# Mutating an antibody Fv against arsenate reductase

The binder covered a highly charged surface of arsenate reductase, where several helices and their adjoining loops presented acidic side chains, basic ones and small hydrophobic patches.

Target sequence: MSEITIWHNPRCAKSRQTLELLRARGIEPKIVEYLKARPSVEQLRDAAKKLSARPADMMRKKEPAWRERDLNNAESDDDLFEAMFHEPVLIERPIVFRGDTAVIGRPPEAVLAII

Starting design: VH: EVQLVESGGGLVQPGGSLRLSCAASGFTISKYNMNWVRQAPGKGLEWVGEIVDKRNLGTTHYAESVKGRFTISRDDSKNSLYLQMNSLKTEDTAVYYCAREAQERSSRFHYFTYIDPWGQGTTVTVSS VL: DIVMTQTPLSLSVTPGQPASISCKSSQSLLISPGHSALNWVLQKPGQSPQRLIYEASNRFSGVPDRFSGSGSGTDFTLKISRVEAEDVGVYYCMQLYQAITFGQGTKLEIK

Modelled complex:
């Protein structure tokens, strides 16, 4: 049985709602507080792959760091992965993983597609 | 000029408590990850813990050897970092440094991380 | 934790001769191509640590060009082309990929 992991921010309403939805379905996921345990660059690349997404699609473009680092003009995916590595606040949350797939819990109900 | 100055070191008995201070000048302490690093007499450098910058929620992390006994905090109004040390052991005897974890831009999209400044250190001796 | 292993732990060098220090990490420090989160610092006798090299190979301003760093990922080297008396101290490699860890240190002495 594939373990379910959530990249969680307990201060984020949608992250909490997604966790509650998983628990309501009888799932106790592995909780990763990515602001406390910063993802490696390899983990960020893996997340994008599992999301079937470009790194920009897993990022919070309204964060001050997005503009400060000029990320609209990033020249490669590596620029964006490096930015998330240095500024974990740029990572969109929650991200829920199961096996080779992942989904962003925005809305929280999106997680139902992979459980 | 950026500078860190530690204070509050001294002699304390095992099981005692001590609070170290680190005053920052030339930069806003809450914008950086701040670290405590110690060095026992005749030994190498050992990371003690960190407090992450305020934008990333100011979370704290500790070396296993001090977890549960030491607490890092920051006072933005005084631009100061603190290390509260409880249940002190003789193994905690060391010079304690505070140090800033900084980033600098090396190209349009690349930033590198480094440690600067280091404080001059404050000595903690845990002895009966 | 990322374990940093330095060799040798002690060096005794005739002035003007080269010195070389190896540092290996237990996992890759690579952030992106050409960018490893590896610093070198020097602690001179009686002083706090001071910065030397960032991202494995780049000297900080004020660091003499006789210091050079190389390596990527897990294997790193610091070289001093001609050791001078002022170079005495303990050299540490330090990873900044995650929670900081240091090598054991290499004590450089003049013989």

Every structure and binding outcome described here was computed rather than measured. Numbering is sequential along each chain, not by an antibody scheme. Binder residues carry VH or VL, and unprefixed residues belong to the target.

At the start, CDR-H2 lay against Leu35, Lys36, Glu68 and Glu87, while CDR-H3 covered much of the stretch from Arg69 to His86. The VL loops met Glu82, Phe85 and the region from Arg38 to Glu42. This design was the first reference, the best so far, on which mutants were built and against which they were judged.

## 1. VH 55 and VL 97

Isoleucine went in place of VH Arg55, which had formed salt bridges with Glu68 and Glu87, and threonine in place of VL Tyr97, which had rested on Ser40 and Phe85 and hydrogen-bonded to Arg38, Val41 and Glu42. The predicted verdict was reduced binding. The new residues only grazed Val89 and Phe85, respectively. Polar contacts gained elsewhere apparently could not replace the charge pairing and aromatic packing.

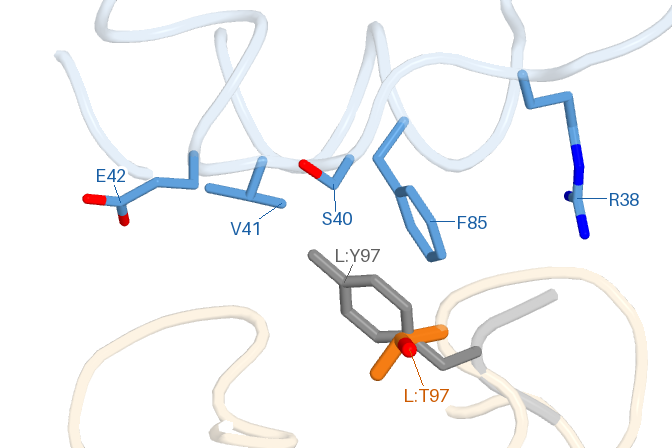
Threonine (orange) in place of VL Tyr97 (gray), with target Arg38, Ser40, Glu42 and Phe85 (blue). In every panel, a dashed line is a polar contact in that particular model; the text follows the consensus of the predictions, so the two can differ.

## 2. VH 59, VH 109 and VL 98

This mutant had tryptophan in place of VH Thr59, tyrosine in place of VH Phe109 and valine in place of VL Gln98. The threonine had lain against Lys36, the phenylalanine had nestled among Asp70, Asn73, Ala74, Glu75 and Asp79, and the glutamine had brushed Arg38. With these on the binder, computed binding was far down against the reference. No reliable pose emerged, so contacts could not explain the loss.

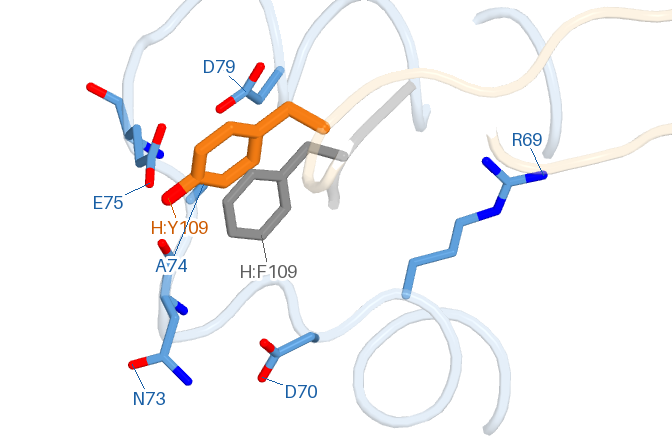
Tyrosine in place of VH Phe109, overlaid on the earlier pose, with Asp70, Ala74 and Asp79.

## 3. VH 52, VH 109 and VL 30

Arginine went in place of VH Val52, leucine in place of VH Phe109 and glutamine in place of VL Leu30. Only the phenylalanine had made steady contact, around Ala74. Introducing these gave a predicted decline in binding. Leucine missed Asn73 and Glu75, and the arginine sat near Arg38, so thinner packing or charge repulsion may have been responsible.

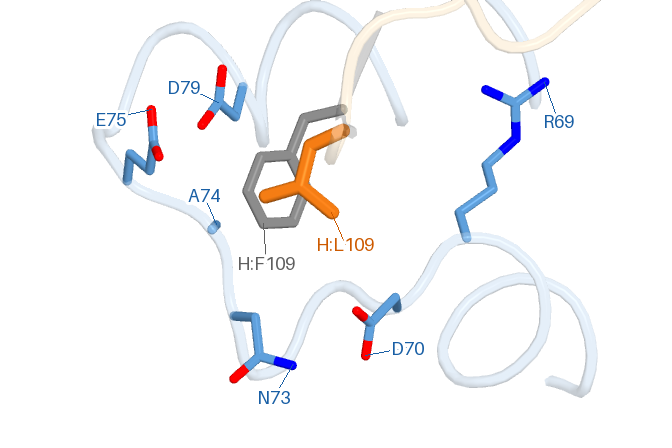
Leucine in place of VH Phe109, with Asp70, Asn73, Glu75 and Asp79.

## 4. VH 52, VH 56 and VH 58

The mutations were leucine in place of VH Val52, glutamine in place of VH Asn56 and aspartate in place of VH Gly58. Only the asparagine had reached the target, skimming Leu35 and Glu87 to Val89. The modelled verdict was improved binding, and all three entered the reference. Leucine brushed Lys36, glutamine brushed Leu35, and VL Pro33 settled against Asp78. These modest changes did not clearly explain the gain.

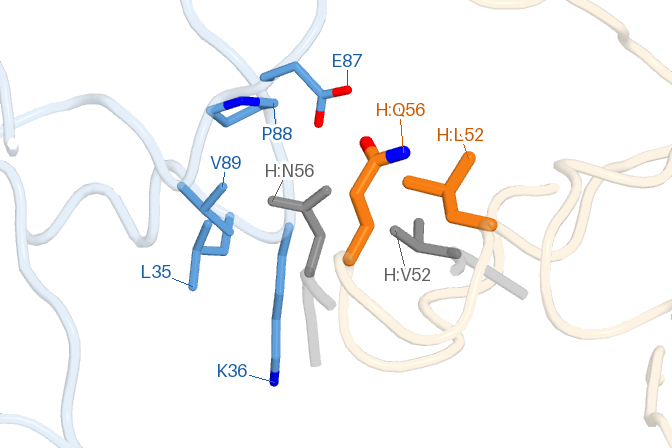
Glutamine in place of VH Asn56 and leucine in place of VH Val52, with Leu35, Lys36 and Pro88.

## 5. VL 31, VL 32 and VL 97

Threonine went in place of VL Ile31, which had leaned on Glu82 and Phe85, asparagine in place of VL Ser32, a hydrogen-bond partner of Glu82, and arginine in place of VL Tyr97, beside Ser40 and Phe85. Predicted binding was sharply down against the reference. The complex could not be placed with confidence, possibly because Phe85 had lost its hydrophobic partners.

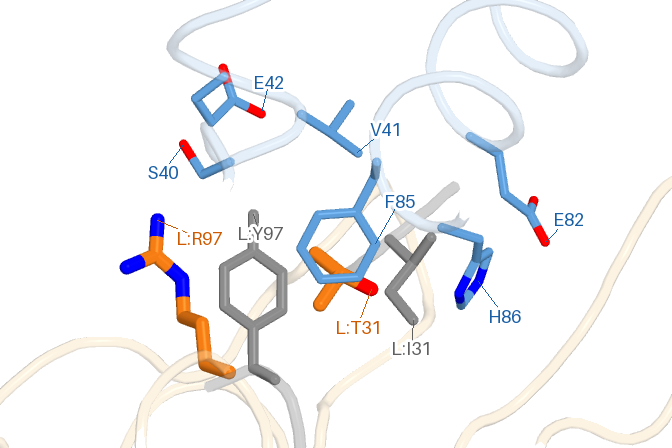
Arginine in place of VL Tyr97 and threonine in place of VL Ile31, with Glu42, Glu82 and Phe85.

## 6. VH 57, VH 111 and VL 30

This mutant carried asparagine in place of VH Leu57, which had contacted Leu35 and Lys36, arginine in place of VH Tyr111, which had lain along Arg69, and phenylalanine in place of VL Leu30, which had grazed Glu42. Introducing them brought a computed decline in binding. Asparagine merely brushed Arg11, and VH Gln103 lost its hydrogen bonds to Arg69 and His86. The new arginine lay against Arg69, where like charges probably repelled.

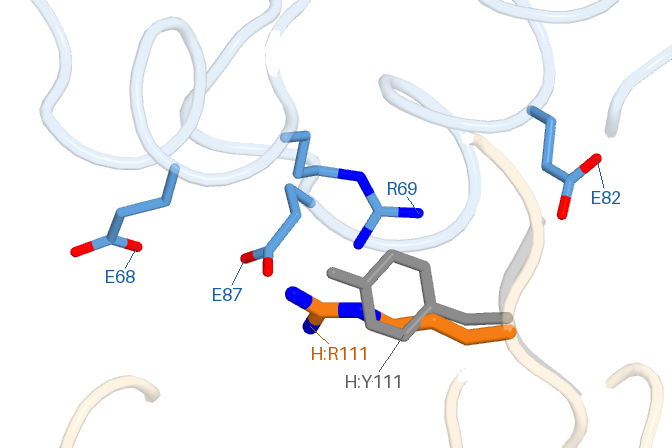
Arginine in place of VH Tyr111, with Glu68, Arg69 and Glu82.

## 7. VH 55, VH 59 and VH 109

Tyrosine went in place of VH Arg55, then paired with Glu87, isoleucine in place of VH Thr59, against Lys36, and tyrosine in place of VH Phe109, around Ala74. The predicted verdict was greatly reduced binding. VH Tyr109 hydrogen-bonded to the target backbone but missed Glu75, and isoleucine reached Leu35 as VH Leu57 left it. The Glu87 salt bridge also vanished, and these losses plausibly outweighed the additions.

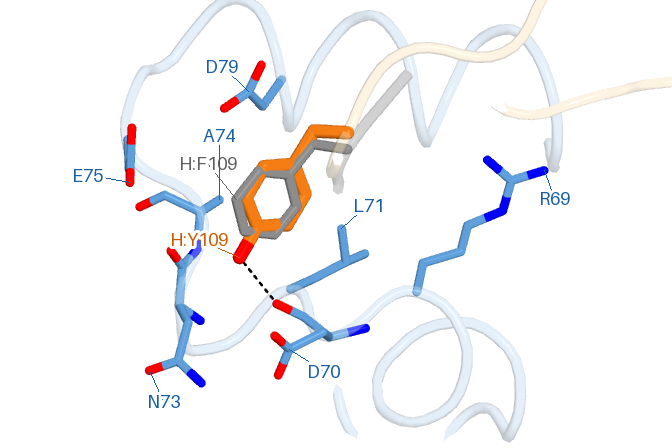
Tyrosine in place of VH Phe109, with Asp70, Asn73 and Ala74.

## 8. VH 53, VH 54 and VL 30

The mutations were asparagine in place of VH Asp53 and glutamate in place of both VH Lys54 and VL Leu30. Only the leucine had touched the target, faintly, at Glu42. Computed binding was up against the reference, and all three were kept. None made steady contact, but VH Gln56 now hydrogen-bonded to the Leu35 backbone and rested on Pro88, suggesting an indirect effect through loop shape or charge.

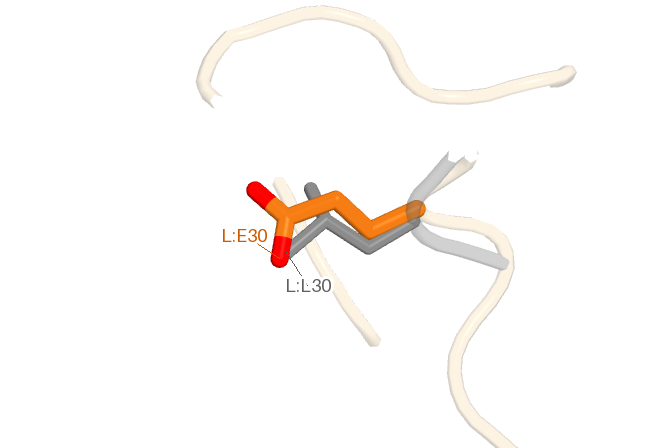
Glutamate in place of VL Leu30, with no target residue near enough to draw.

## 9. VH 56 and VH 109

Valine went in place of VH Gln56, the partner of Leu35 and Pro88, and lysine in place of VH Phe109, amid Asp70, Glu75 and Asp79. Introducing the pair gave a steep predicted decline in binding. No trustworthy pose remained to explain it, although a positive charge for that acidic patch was evidently not enough.

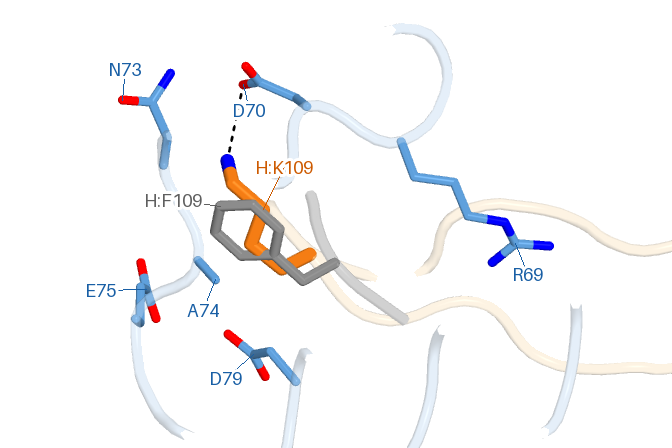
Lysine in place of VH Phe109, with Asp70, Glu75 and Asp79.

## 10. VH 56 and VH 107

This mutant had asparagine in place of VH Gln56, at Leu35 and Pro88, and glycine in place of VH Ser107, which had lacked steady contact. The computed verdict was reduced binding. Asparagine kept the Leu35 bond but lost Pro88, and Arg38 exchanged its bond to VL Tyr97 for a salt bridge with VH Glu50. Shorter reach or a looser CDR-H3 may have contributed.

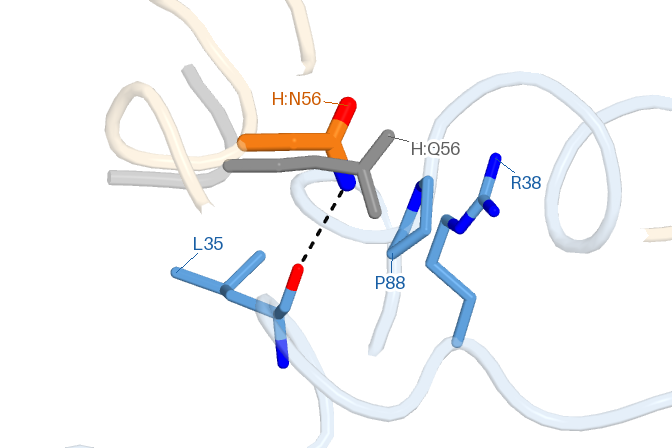
Asparagine in place of VH Gln56, with Leu35, Arg38 and Pro88.

## 11. VH 56 and VH 57

Asparagine in place of VH Gln56 was now combined with glutamate in place of VH Leu57, which had covered Leu35 and Lys36. Modelled binding was down against the reference. Glutamate formed a salt bridge with Arg11, but asparagine made only glancing contacts and VL Tyr97 lost its bonds to Arg38 and Glu42. The new ion pair seemingly did not repay those losses.

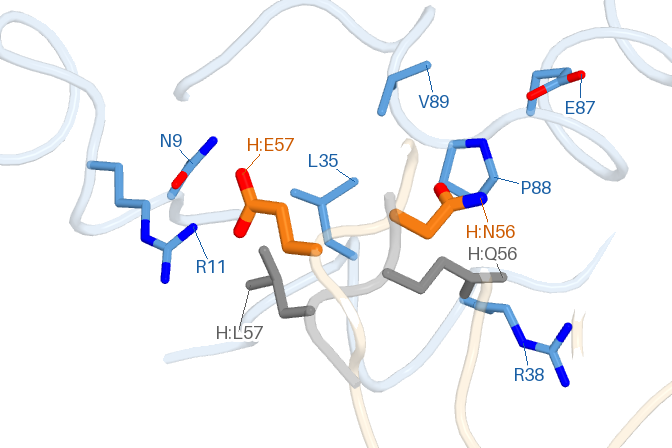
Glutamate in place of VH Leu57 and asparagine in place of VH Gln56, with Arg11, Leu35 and Pro88.

## 12. VH 57, VH 111 and VL 31

Valine went in place of VH Leu57, at Leu35 and Lys36, phenylalanine in place of VH Tyr111, at Arg69, Glu82 and His86, and proline in place of VL Ile31, at Glu82 and Phe85. Introducing these produced a large predicted decline in binding. Valine lost Lys36, phenylalanine lost the backbone bond to His86, and proline lost Glu82. Small losses across three loops probably added up.

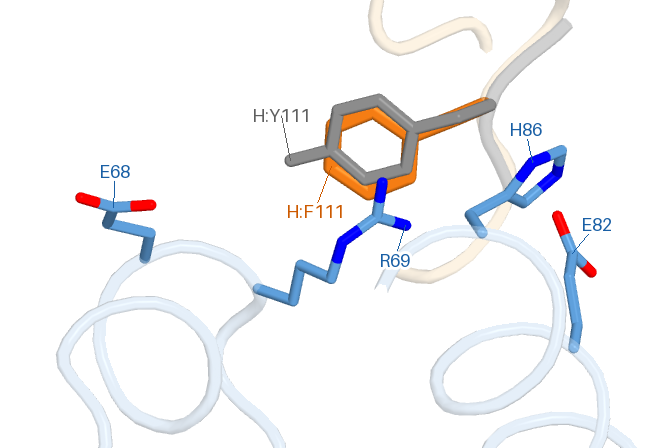
Phenylalanine in place of VH Tyr111, with Arg69, Glu82 and His86.

## 13. VH 109 and VL 31

The mutations were leucine in place of VH Phe109, around Ala74, and alanine in place of VL Ile31, against Glu82 and Phe85. The modelled verdict was much reduced binding. Leucine again missed Asn73 and Glu75, and alanine kept only Phe85. Although VH Arg108 gained a salt bridge with Glu75, the smaller side chains likely left the interface underfilled.

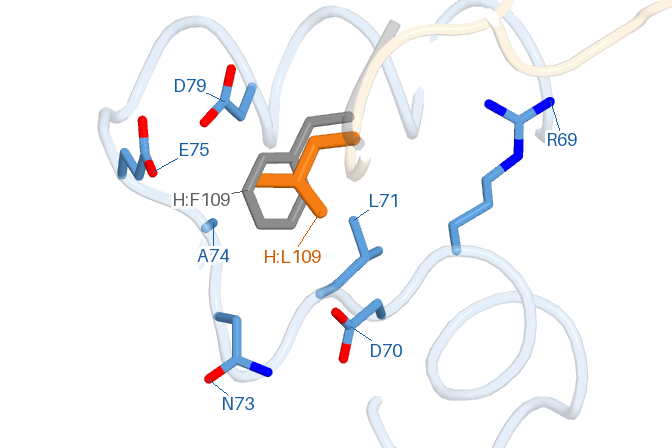
Leucine in place of VH Phe109, with Asp70, Asn73, Ala74 and Glu75.

## 14. VH 111, VL 31 and VL 97

Lysine went in place of VH Tyr111, which had flanked Arg69, with asparagine in place of VL Ile31 and tryptophan in place of VL Tyr97, both neighbours of Phe85. Predicted binding was far down against the reference. Without a dependable pose, repulsion from Arg69 and disturbed packing on Phe85 remained conjectures.

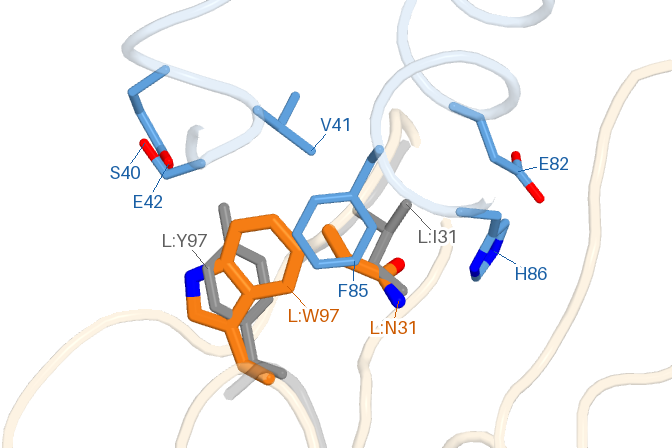
Tryptophan in place of VL Tyr97 and asparagine in place of VL Ile31, overlaid on the earlier pose, with Glu42, Glu82 and Phe85.

## 15. VH 52 and VH 56

Two starting residues returned: valine in place of VH Leu52, which had grazed Lys36, and asparagine in place of VH Gln56, which had held Leu35 and Pro88. Introducing them gave a large computed decline in binding. Valine made no steady contact, asparagine shifted to Val89, and VH Leu57 lost Lys36. The longer pair may have seated CDR-H2 better.

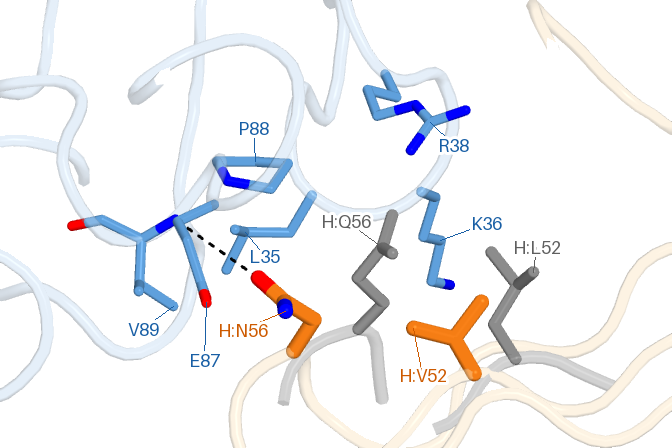
Asparagine in place of VH Gln56 and valine in place of VH Leu52, with Leu35, Lys36, Pro88 and Val89.

## 16. VH 29, VH 54 and VL 30

This mutant had leucine in place of VH Ile29, lysine in place of VH Glu54 and leucine in place of VL Glu30. None had contacted the target steadily. The predicted verdict was reduced binding. The replacements also stayed clear, yet VH Gln56 lost its bond to Leu35, and VL Tyr97 its bonds to Arg38 and Glu42. One or both glutamates may have supported the interface indirectly.

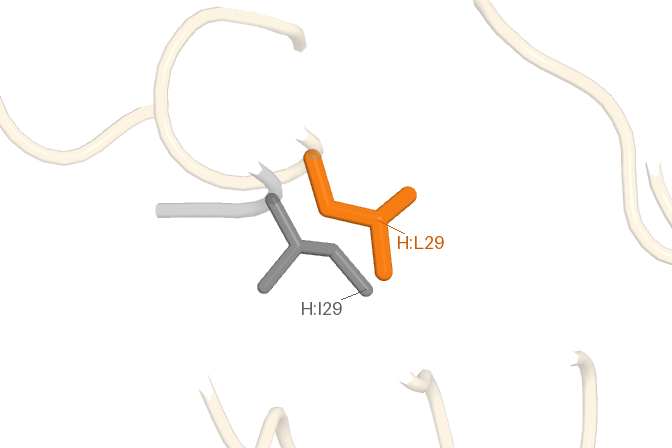
Leucine in place of VH Ile29, with no target residue near enough to draw.

## 17. VH 29 and VH 59

Leucine went in place of VH Ile29, which had lacked steady contact, and tyrosine in place of VH Thr59, which had rested on Lys36. Computed binding was up against the reference, and both were kept. Tyrosine spanned Leu35 and Lys36 and hydrogen-bonded to Glu33, while VH His61 regained its bond to the Lys36 backbone. With the leucine still away from the target, tyrosine seemed the likelier contributor, though it was never tested alone.

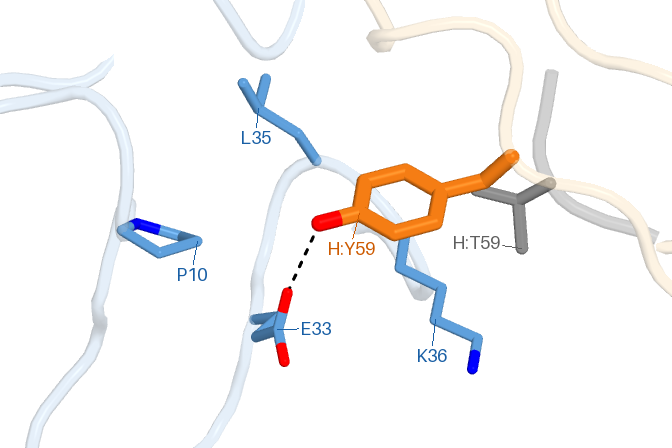
Tyrosine in place of VH Thr59, with Glu33, Leu35 and Lys36.

## The final design and what the predictions favored

Mutant 17 was the best overall, combining the mutations of mutants 4, 8 and 17. Its interface was confidently modelled, and its predicted binding far exceeded that of the start.

Final design: VH: EVQLVESGGGLVQPGGSLRLSCAASGFTLSKYNMNWVRQAPGKGLEWVGEILNERQLDYTHYAESVKGRFTISRDDSKNSLYLQMNSLKTEDTAVYYCAREAQERSSRFHYFTYIDPWGQGTTVTVSS VL: DIVMTQTPLSLSVTPGQPASISCKSSQSLEISPGHSALNWVLQKPGQSPQRLIYEASNRFSGVPDRFSGSGSGTDFTLKISRVEAEDVGVYYCMQLYQAITFGQGTKLEIK

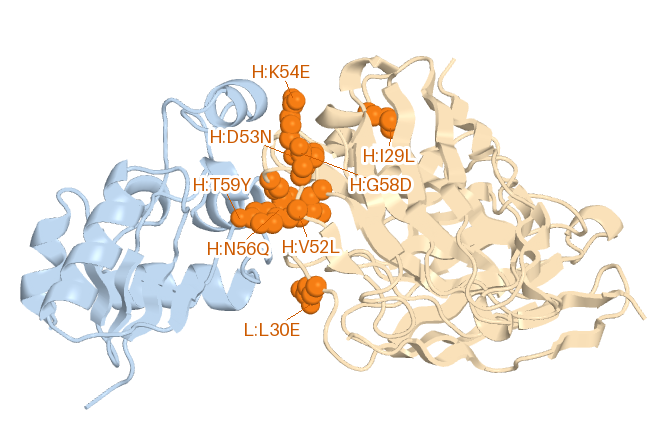
The final complex, with the target pale blue, the binder pale orange and side chains that differ from the start as orange spheres.

The predictions favored aromatic and hydrophobic packing on this charged surface: phenylalanine at VH 109 around Ala74, tyrosine at VH 111 along Arg69, and isoleucine at VL 31 with tyrosine at VL 97 on Phe85. Polar contacts surrounded them, with VH Arg108 pairing with Asp70, and VH His110 and VL Ser32 bonding to Glu82.

In CDR-H2 they favored arginine at VH 55 for Glu68 and Glu87, glutamine at VH 56 to span Leu35 and Pro88, leucine at VH 57 on Leu35, and tyrosine at VH 59 to reach Glu33. Leucine at VH 52 and glutamates at VH 54 and VL 30 accompanied gains despite little direct contact.

Because mutations always came in groups, each preference remained an inference. With that caution, the predictions argued against shrinking the packing residues, placing positive charges beside Arg38 or Arg69, and trading established contacts for a new hydrogen bond or salt bridge.